The target was a GIY-YIG nuclease family protein from Bacteroidota, possibly a single domain of it.

Target sequence: MNSPLPYCVYILFSEKDYLLYIGFTANLKKRIETHNAGGNKSTAYRRPLQLIFCEYYIFEQDARKREKYFKTTMGKKAIKLMLAGTLEKLGYKSFQTIKLSILHEDE

Starting antibody Fv, numbered sequentially along its heavy chain (HC) and light chain (LC): VH: EVQLVESGGGLVQPGGSLRLSCAASGFSIRRYAIHWVRQAPGKGLEWVARISLSSGTTRYADSVKGRFTISADTSKNTAYLQMNSLRAEDTAVYYCARDGPSITLVPTGFEYWGQGTLVTVSS VL: DIQMTQSPSSLSASVGDRVTITCRASQDISRFLFNALAWYQQKPGKAPKLLIYWASSLQSGVPSRFSGSGSGTDFTLTISSLQPEDFATYYCQQSGSGIYTFGQGTKVEIK

Structure prediction before any mutation:
Amino acid sequence: MNSPLPYCVYILFSEKDYLLYIGFTANLKKRIETHNAGGNKSTAYRRPLQLIFCEYYIFEQDARKREKYFKTTMGKKAIKLMLAGTLEKLGYKSFQTIKLSILHEDE
Amino acid sequence: EVQLVESGGGLVQPGGSLRLSCAASGFSIRRYAIHWVRQAPGKGLEWVARISLSSGTTRYADSVKGRFTISADTSKNTAYLQMNSLRAEDTAVYYCARDGPSITLVPTGFEYWGQGTLVTVSS
Amino acid sequence: DIQMTQSPSSLSASVGDRVTITCRASQDISRFLFNALAWYQQKPGKAPKLLIYWASSLQSGVPSRFSGSGSGTDFTLTISSLQPEDFATYYCQQSGSGIYTFGQGTKVEIK
Repeated sequence: MNSPLPYCVYILFSEKDYLLYIGFTANLKKRIETHNAGGNKSTAYRRPLQLIFCEYYIFEQDARKREKYFKTTMGKKAIKLMLAGTLEKLGYKSFQTIKLSILHEDE
Repeated sequence: EVQLVESGGGLVQPGGSLRLSCAASGFSIRRYAIHWVRQAPGKGLEWVARISLSSGTTRYADSVKGRFTISADTSKNTAYLQMNSLRAEDTAVYYCARDGPSITLVPTGFEYWGQGTLVTVSS
Repeated sequence: DIQMTQSPSSLSASVGDRVTITCRASQDISRFLFNALAWYQQKPGKAPKLLIYWASSLQSGVPSRFSGSGSGTDFTLTISSLQPEDFATYYCQQSGSGIYTFGQGTKVEIK
């Protein structure tokens, strides 16, 4: 089961802290297995996690630029608009809550 | 700390009814699906039913459709299996079980199980 | 309906042997990035214990001698070096259709 394109930007929701994790990967399947098993230092203590968004790119540079954007204040506002229904259903805490929702992939 | 405790098993005549309970602790049944799985004496496992309050769905094995109803009471954190029109082939140990957490919508199997409750259907 | 066919129905093996159990689904059970297949161990008088999920992911607390492989319709559970505590019945389970189906089980006896 291969991805539709080589590079993926993805968003996880933590059911423990109700905040997000934004990541980049060239292998979403392996990265998801690692997160689920607690093998990612940034998310191990934030489990359970739920994959709520992914998008795919042909060029790595475009995917990494998108990941960076999502981690900015403007990018987080965009995520709230893009995923408004999903985040409301899940009980997502505002970015105004002082919790780090972002620790990057170990790569 | 996650626990599932079944109760309500017993002896019942064919055509009778029985209600099983699955009391959950250490998690909310609003967030995790609850399943019933049965095992007839000396036989394999058979999935019976699933309730998911988060998706608002119930599912049943064909062998029990129309006779069994799965339900839940969130105030008691308890799921139920109402069994009607019972038959001898419904004789089994009934387990309740919970899915493991899944980072995707693809299920990860049943991580937690209760101890089982015996239902015997005989004249 | 997705039927699950396990083989063998039973086997006897010595401590230290490599044991394989197969499971075949009547339809492809690949979903998104994963196969919707789990493996369970059950000892007499006990509830089943989850060993493997997504066909190949080892459940927490399960010894590394257990492994799962396969995709689509054909799946294998392997015990690399059989131990006395591995005497049990093993079940595969599909979850790819919104209903759940177990294989008929494989009884493993230690000699």

All structures and binding outcomes described here were predicted by computation rather than measured.

## Round 1: HC 103 and LC 53

HC I103H/LC Y53K was computed to be strongly unfavorable relative to the starting design. HC I103, in CDR-H3, had packed against target L12, I32, N36, L49 and Q50 and formed a backbone-to-backbone hydrogen bond with target L51. The framework residue LC Y53 had hydrogen-bonded to target N36. The variant could not be docked reliably. Histidine may have been too polar for its largely aliphatic surroundings, although the lysine could also have been responsible.

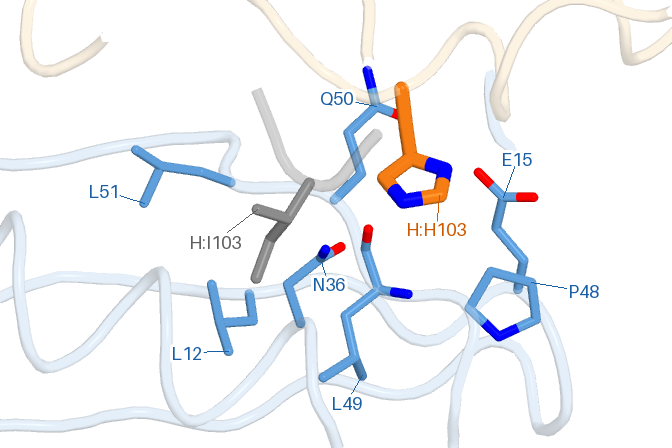
HC I103H overlaid on the earlier pose, with the old side chain in gray, the new one in orange and target residues, including L12, L49 and L51, in blue. Here and below, any dashes link polar atoms that lie close in one sampled model; the text counts only contacts that most of the models share.

## Round 2: LC 31 and 34

LC R31H/F34T, in CDR-L1, was also computed to be strongly unfavorable. LC R31 had made no consistent contact, whereas LC F34 had rested against K29, I32 and E33 of a target helix. No dependable complex emerged, plausibly because a small, polar threonine could not cover the same surface as the phenyl ring.

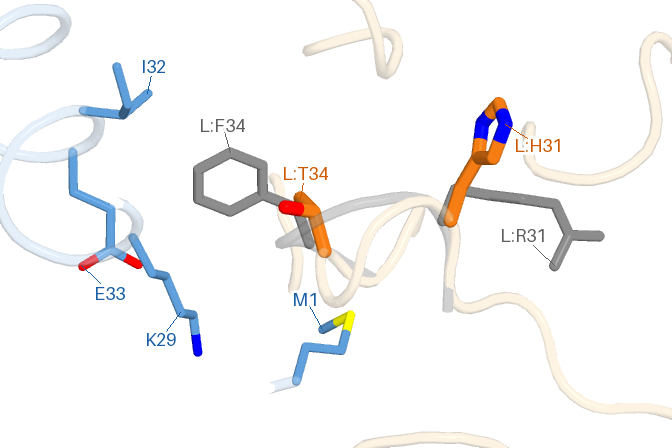
LC R31H/F34T overlaid on the earlier pose near target K29, I32 and E33.

## Round 3: HC 31 and LC 33

For HC R31Y/LC L33F, the computed effect was highly unfavorable. HC R31, in CDR-H1, had only grazed target E15 and Y18, while LC L33 had packed against target L28 and K29. The variant's placement was uncertain, so whether either new ring crowded the interface remained unresolved.

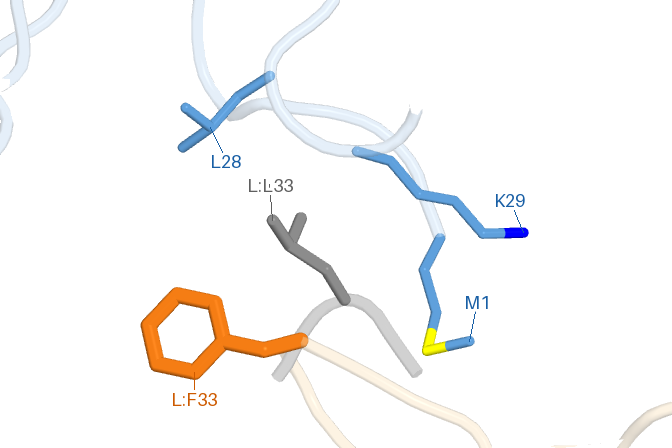
LC L33F overlaid on the earlier pose near target L28 and K29.

## Round 4: HC 103 and LC 33

HC I103V/LC L33A was computed to be very unfavorable. Both substitutions shortened hydrophobic side chains, one beside target L12 and L49 and the other beside target L28 and K29. No credible binding mode was found, perhaps because too much nonpolar contact was removed at once.

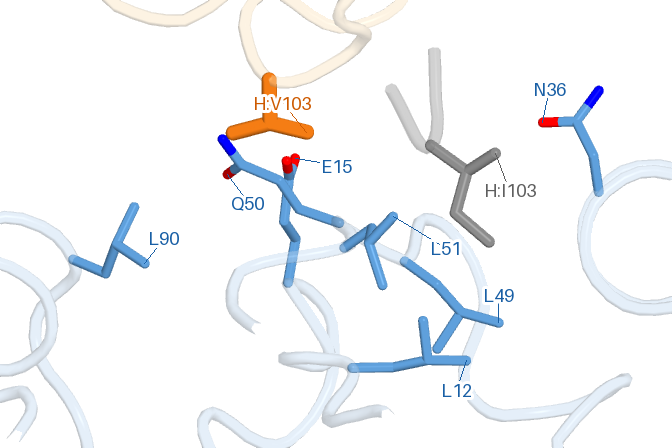
HC I103V overlaid on the earlier pose near target L12, L49 and L51.

## Round 5: LC 53 and 54

The pair LC Y53I/W54L had a strongly unfavorable computed effect. Isoleucine lacked the hydroxyl with which LC Y53 could hydrogen-bond to target N36, and leucine offered less surface than LC W54, in CDR-L2, had presented to target E33 and N36. The complex was not modelled with confidence, suggesting that hydrophobicity alone was insufficient on this polar part of the helix.

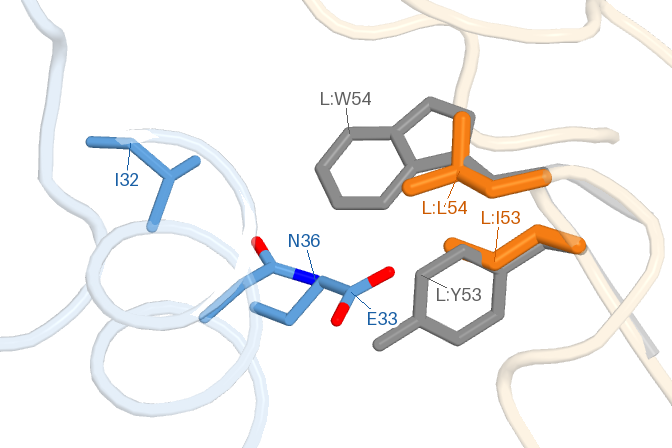
LC Y53I/W54L overlaid on the earlier pose near target I32, E33 and N36.

## Round 6: HC 103 and LC 32

HC I103V/LC F32W was computed to be favorable and became the best design so far. HC V103 gave up packing against target L12, L49 and Q50 but retained I32, N36 and the backbone pairing with L51. It also reached target H35 and gained a backbone hydrogen bond to N36. LC F32 had packed only against target L51, whereas the larger tryptophan spanned L51 and L28. HC T104 additionally came to rest on target I32.

The smaller valine may have let CDR-H3 settle toward the helix while the indole bridged helix and strand, although neither substitution was tested alone. Valine was evidently acceptable in this context, which cast suspicion on LC L33A in round 4.

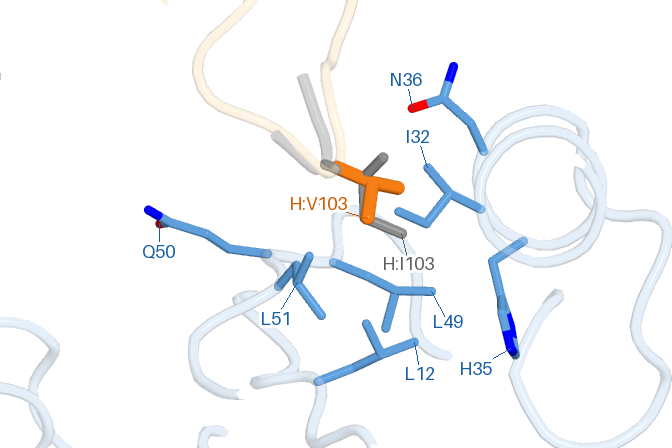
HC I103V with target residues including I32, H35, N36 and L51.

## Round 7: HC 103 and LC 32, 53 and 54

Against this new reference, HC V103I/LC W32R/Y53H/W54M was computed to be strongly unfavorable. It restored the longer CDR-H3 side chain, put a charge where LC W32 had met target L28 and L51, and shrank both aromatic residues facing target N36. No reliable pose remained from which to separate these effects.

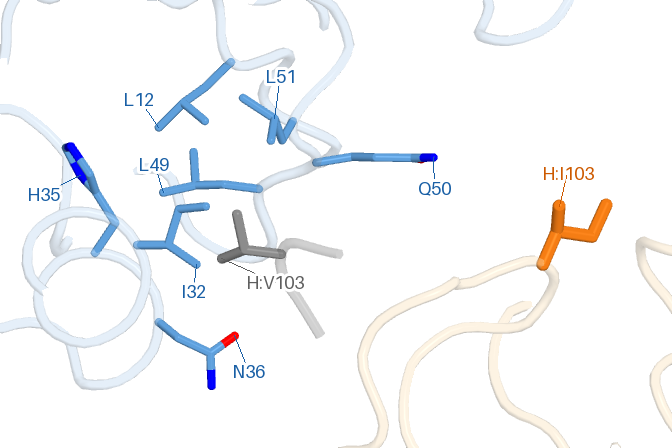
HC V103I overlaid on the earlier pose near target I32, N36 and L51.

## Round 8: HC 101 and LC 34, 54 and 57

A large unfavorable change was computed for HC P101V/LC F34L/W54N/S57W. HC P101 had lightly touched target N36 and P48, and LC S57 had just reached target E33. LC F34 and W54 had both packed against target I32 and E33, so losing their rings was a plausible reason why the variant could not be placed with confidence.

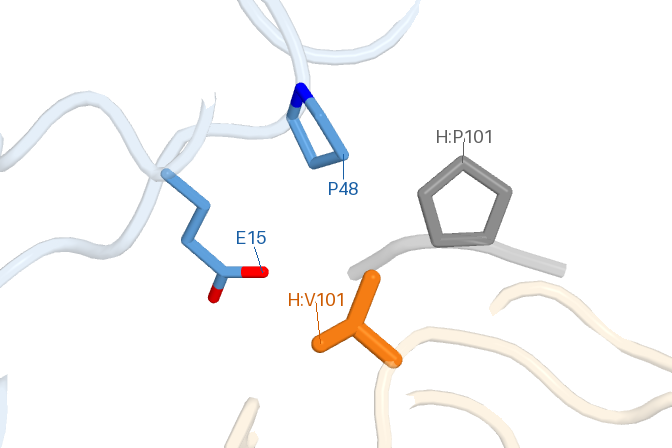
HC P101V overlaid on the earlier pose near target E15 and P48.

## Round 9: HC 103 and LC 34

HC V103H/LC F34K was computed to be highly unfavorable. Both replaced residues had packed against target I32, and their polar successors yielded no trustworthy complex. As in round 1, histidine may have fitted poorly between helix and strand. The lysine could have paired with target E33, but it also brought a like charge near target K29.

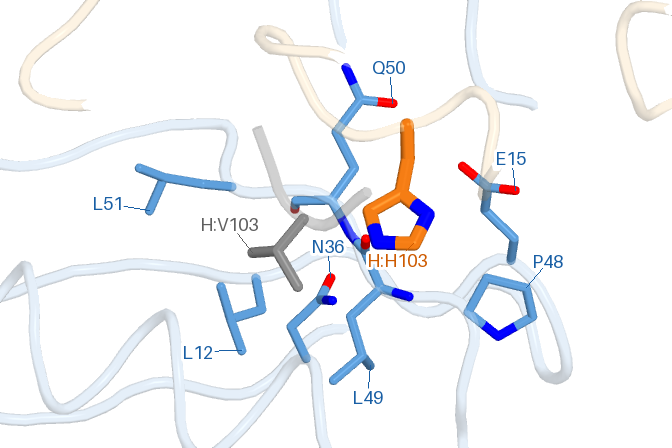
HC V103H overlaid on the earlier pose near target N36, L49 and L51.

## Round 10: HC 101 and LC 53

With HC P101L/LC Y53S, the computed outcome was again strongly unfavorable, and the binding mode was left undefined. Serine retained a hydroxyl but was probably too short to reach target N36 as LC Y53 had. Replacing the proline near target P48 may also have loosened CDR-H3.

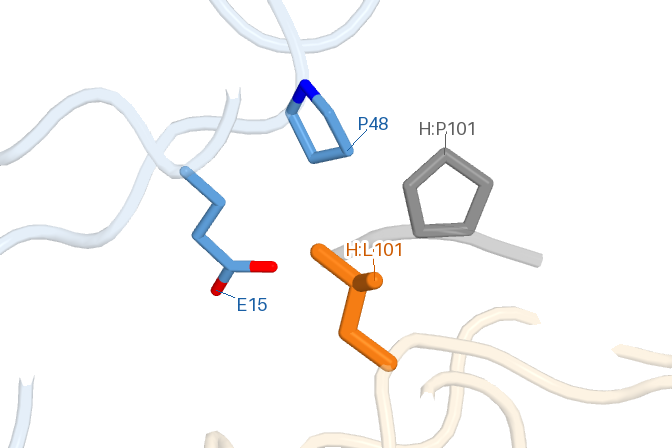
HC P101L overlaid on the earlier pose near target E15 and P48.

## Round 11: LC 32 and 54

LC W32M/W54I was computed to be very unfavorable. One tryptophan had covered target L28 and L51, and the other target I32, E33 and N36. The replacements were still hydrophobic, yet gave no convincing pose, consistent with a need for a broad, rigid ring at one or both positions.

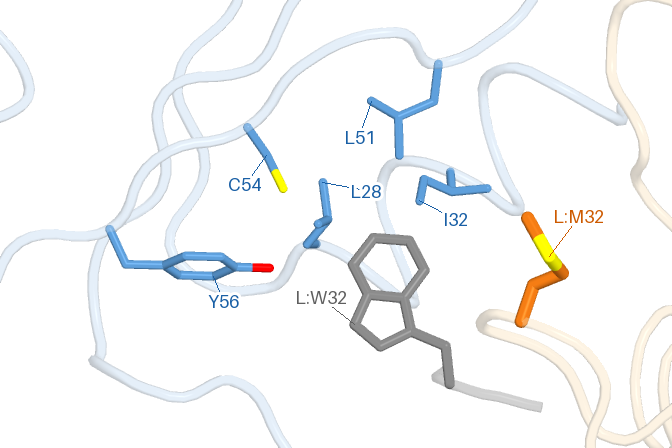
LC W32M overlaid on the earlier pose near target L28, I32 and L51.

## Round 12: HC 32 and 104

HC Y32W/T104V was computed to be favorable and was carried forward. In CDR-H1, tryptophan packed against target P48, which tyrosine had only brushed. HC V104 kept the threonine's contact with target I32 and added L51, while HC P101 gained a backbone hydrogen bond to target N36.

Both substitutions made chemical sense, since aromatic rings pack well against proline, and exchanging a hydroxyl for a methyl suits a site between aliphatic side chains. Their individual contributions were not resolved.

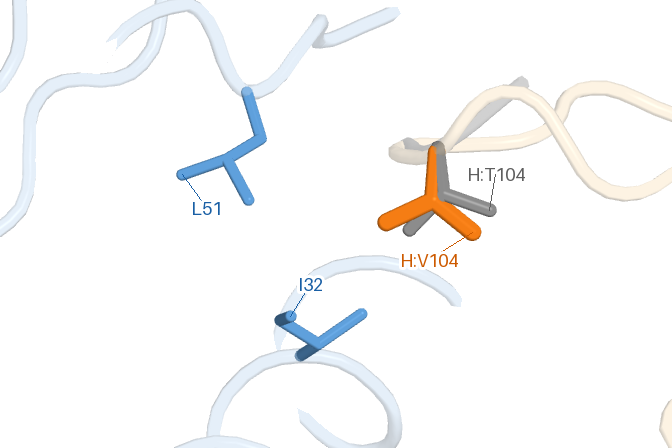
HC T104V with target I32 and L51.

## Round 13: HC 103 and LC 32, 35 and 57

HC V103I/LC W32F/N35D/S57T was computed to be strongly unfavorable compared with the round 12 design. Isoleucine kept the backbone pairing with target L51, but both HC 103 and HC P101 lost their hydrogen bonds to target N36. LC W32 had packed against target L28, I32, L51 and C54 and made a backbone hydrogen bond with M1, whereas phenylalanine merely skimmed L51 and C54.

LC 35 made no steady contact in either form. LC T57 gained packing and a hydrogen bond with target E33, and HC R31 packed against target Y18, but these additions apparently could not offset the central losses.

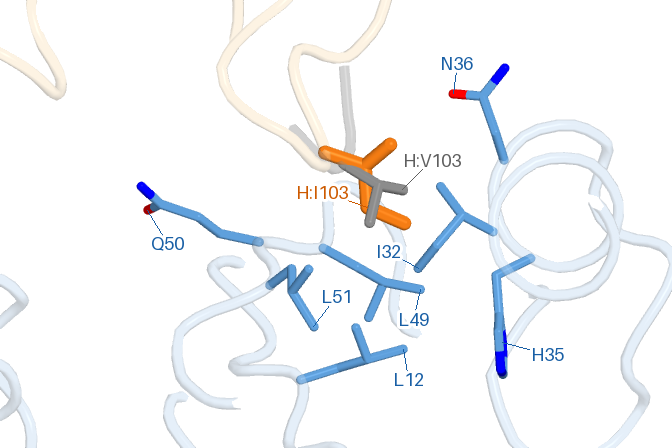
HC V103I with target residues including I32, N36, L49 and L51.

## Round 14: HC 99 and 105, LC 30 and 35

The combination HC D99E/L105P/LC S30Q/N35D was computed to be favorable and became the best design so far. HC 99 and LC 35 had no persistent target contact before or after. HC P105 lost the leucine's marginal contact with target Q50, and LC Q30 only grazed target M1. Elsewhere, HC V103 gained target L49 and LC W32 lost target C54.

These contacts did not explain the improvement. Proline may have stiffened CDR-H3 in a useful conformation, but no substitution could be credited individually.

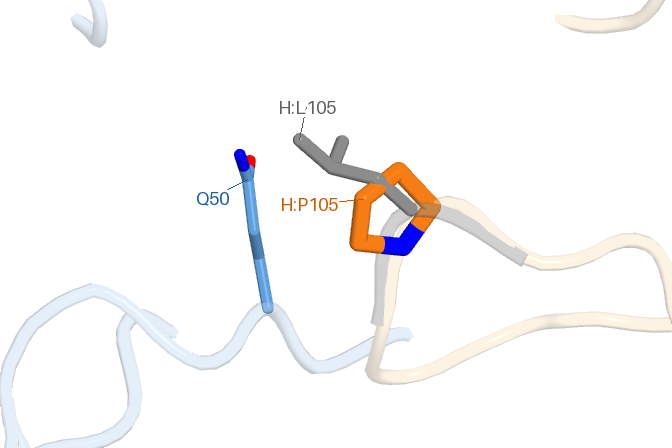
HC L105P with target Q50.

## Round 15: HC 101 and 104

Relative to the round 14 design, HC P101I/V104M was computed to be unfavorable. HC I101 preserved the backbone hydrogen bond to target N36 and added packing against R47 and P48. However, HC M104 retained only target L51, and both it and LC W32 lost contact with target I32. The long, flexible methionine may have disturbed this hydrophobic cluster, although removing the proline could also have carried a cost.

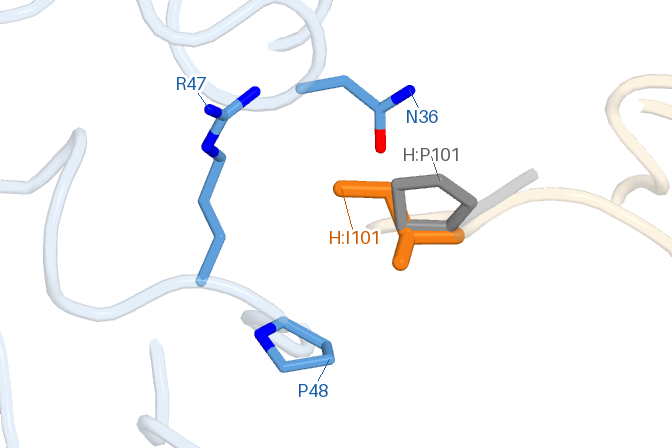
HC P101I with target N36, R47 and P48.

## Round 16: HC 103 and 105, LC 31 and 32

HC V103I/P105L/LC R31Q/W32F had a strongly unfavorable computed effect. HC I103 kept the valine's contacts and hydrogen bonds and added target H35 and Q50. HC L105 lightly touched target Q50, which the proline had not, and LC 31 remained without a stable contact. LC F32, however, held only target L51, losing L28 and I32. The broken bridge to the helix was the most visible deficit, and the extra contacts of isoleucine did not rescue the design.

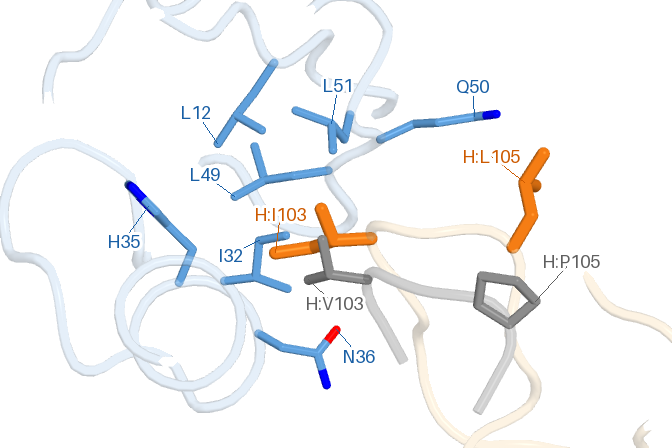
HC V103I/P105L with target residues including H35, Q50 and L51.

## Round 17: HC 32, 103 and 104, LC 32

HC W32Y/V103I/V104T/LC W32F, which reversed rounds 6 and 12, was computed to be highly unfavorable. HC Y32 kept only slight contact with target P48, HC T104 lost target L51, and LC F32 again lost target L28 and I32. HC I103 added target H35 and Q50, but HC P101 no longer hydrogen-bonded to target N36. The round 14 substitutions thus appeared insufficient without the earlier packing gains.

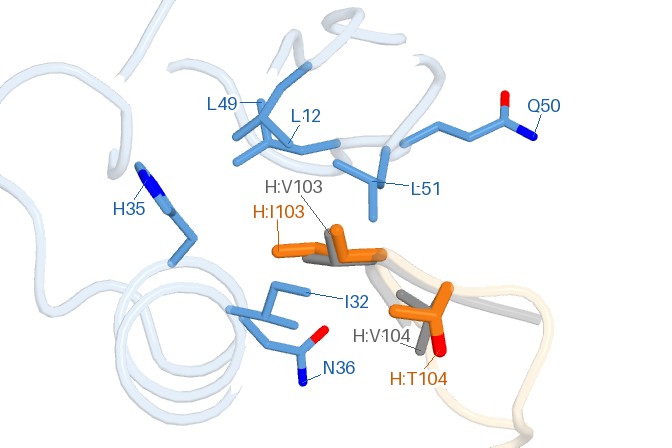
HC V103I/V104T with target residues including I32, N36 and L51.

## The resulting design and its interface

The best design overall came from round 14 and carried HC Y32W/D99E/I103V/T104V/L105P and LC S30Q/F32W/N35D. It was computed to be far more favorable than the starting design, with a confidently predicted interface.

Final sequence: VH: EVQLVESGGGLVQPGGSLRLSCAASGFSIRRWAIHWVRQAPGKGLEWVARISLSSGTTRYADSVKGRFTISADTSKNTAYLQMNSLRAEDTAVYYCAREGPSVVPVPTGFEYWGQGTLVTVSS VL: DIQMTQSPSSLSASVGDRVTITCRASQDIQRWLFDALAWYQQKPGKAPKLLIYWASSLQSGVPSRFSGSGSGTDFTLTISSLQPEDFATYYCQQSGSGIYTFGQGTKVEIK

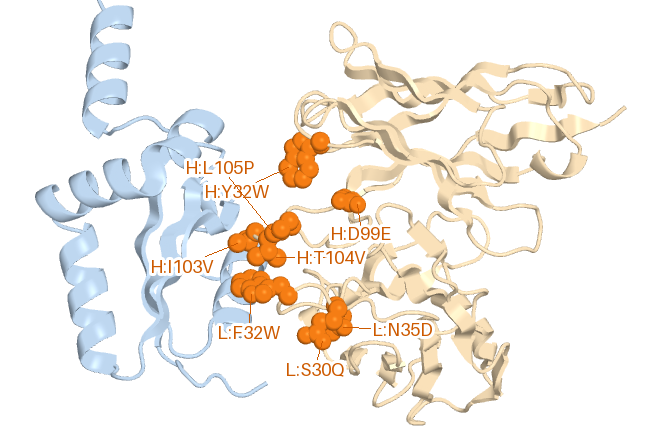
The final complex, with the target in pale blue, the binder in pale orange and side chains differing from the start as orange spheres.

The predictions favored a binder that covered the hydrophobic surface formed by target L28 and I32 on the helix and L49 and L51 on the strand. This was best served by compact, branched valines at HC 103 and 104, with the HC 103 backbone paired to target L51, and by a tryptophan at LC 32 broad enough to span both elements. Target N36 was the main polar anchor, hydrogen-bonding with LC Y53 and the backbones of HC P101 and V103. Along the helix, the preferred design retained an aliphatic leucine at LC 33 and aromatic rings at LC 34 and 54. At the periphery, HC W32 covered target P48 and HC R31 hydrogen-bonded to target Y18.

The predictions disfavored variants that put polar or charged side chains into the hydrophobic center, shrank the light-chain aromatics, or traded contact with target I32 for contacts at the edge. Because substitutions were always made in combination, these preferences applied more securely to groups of residues than to any single position.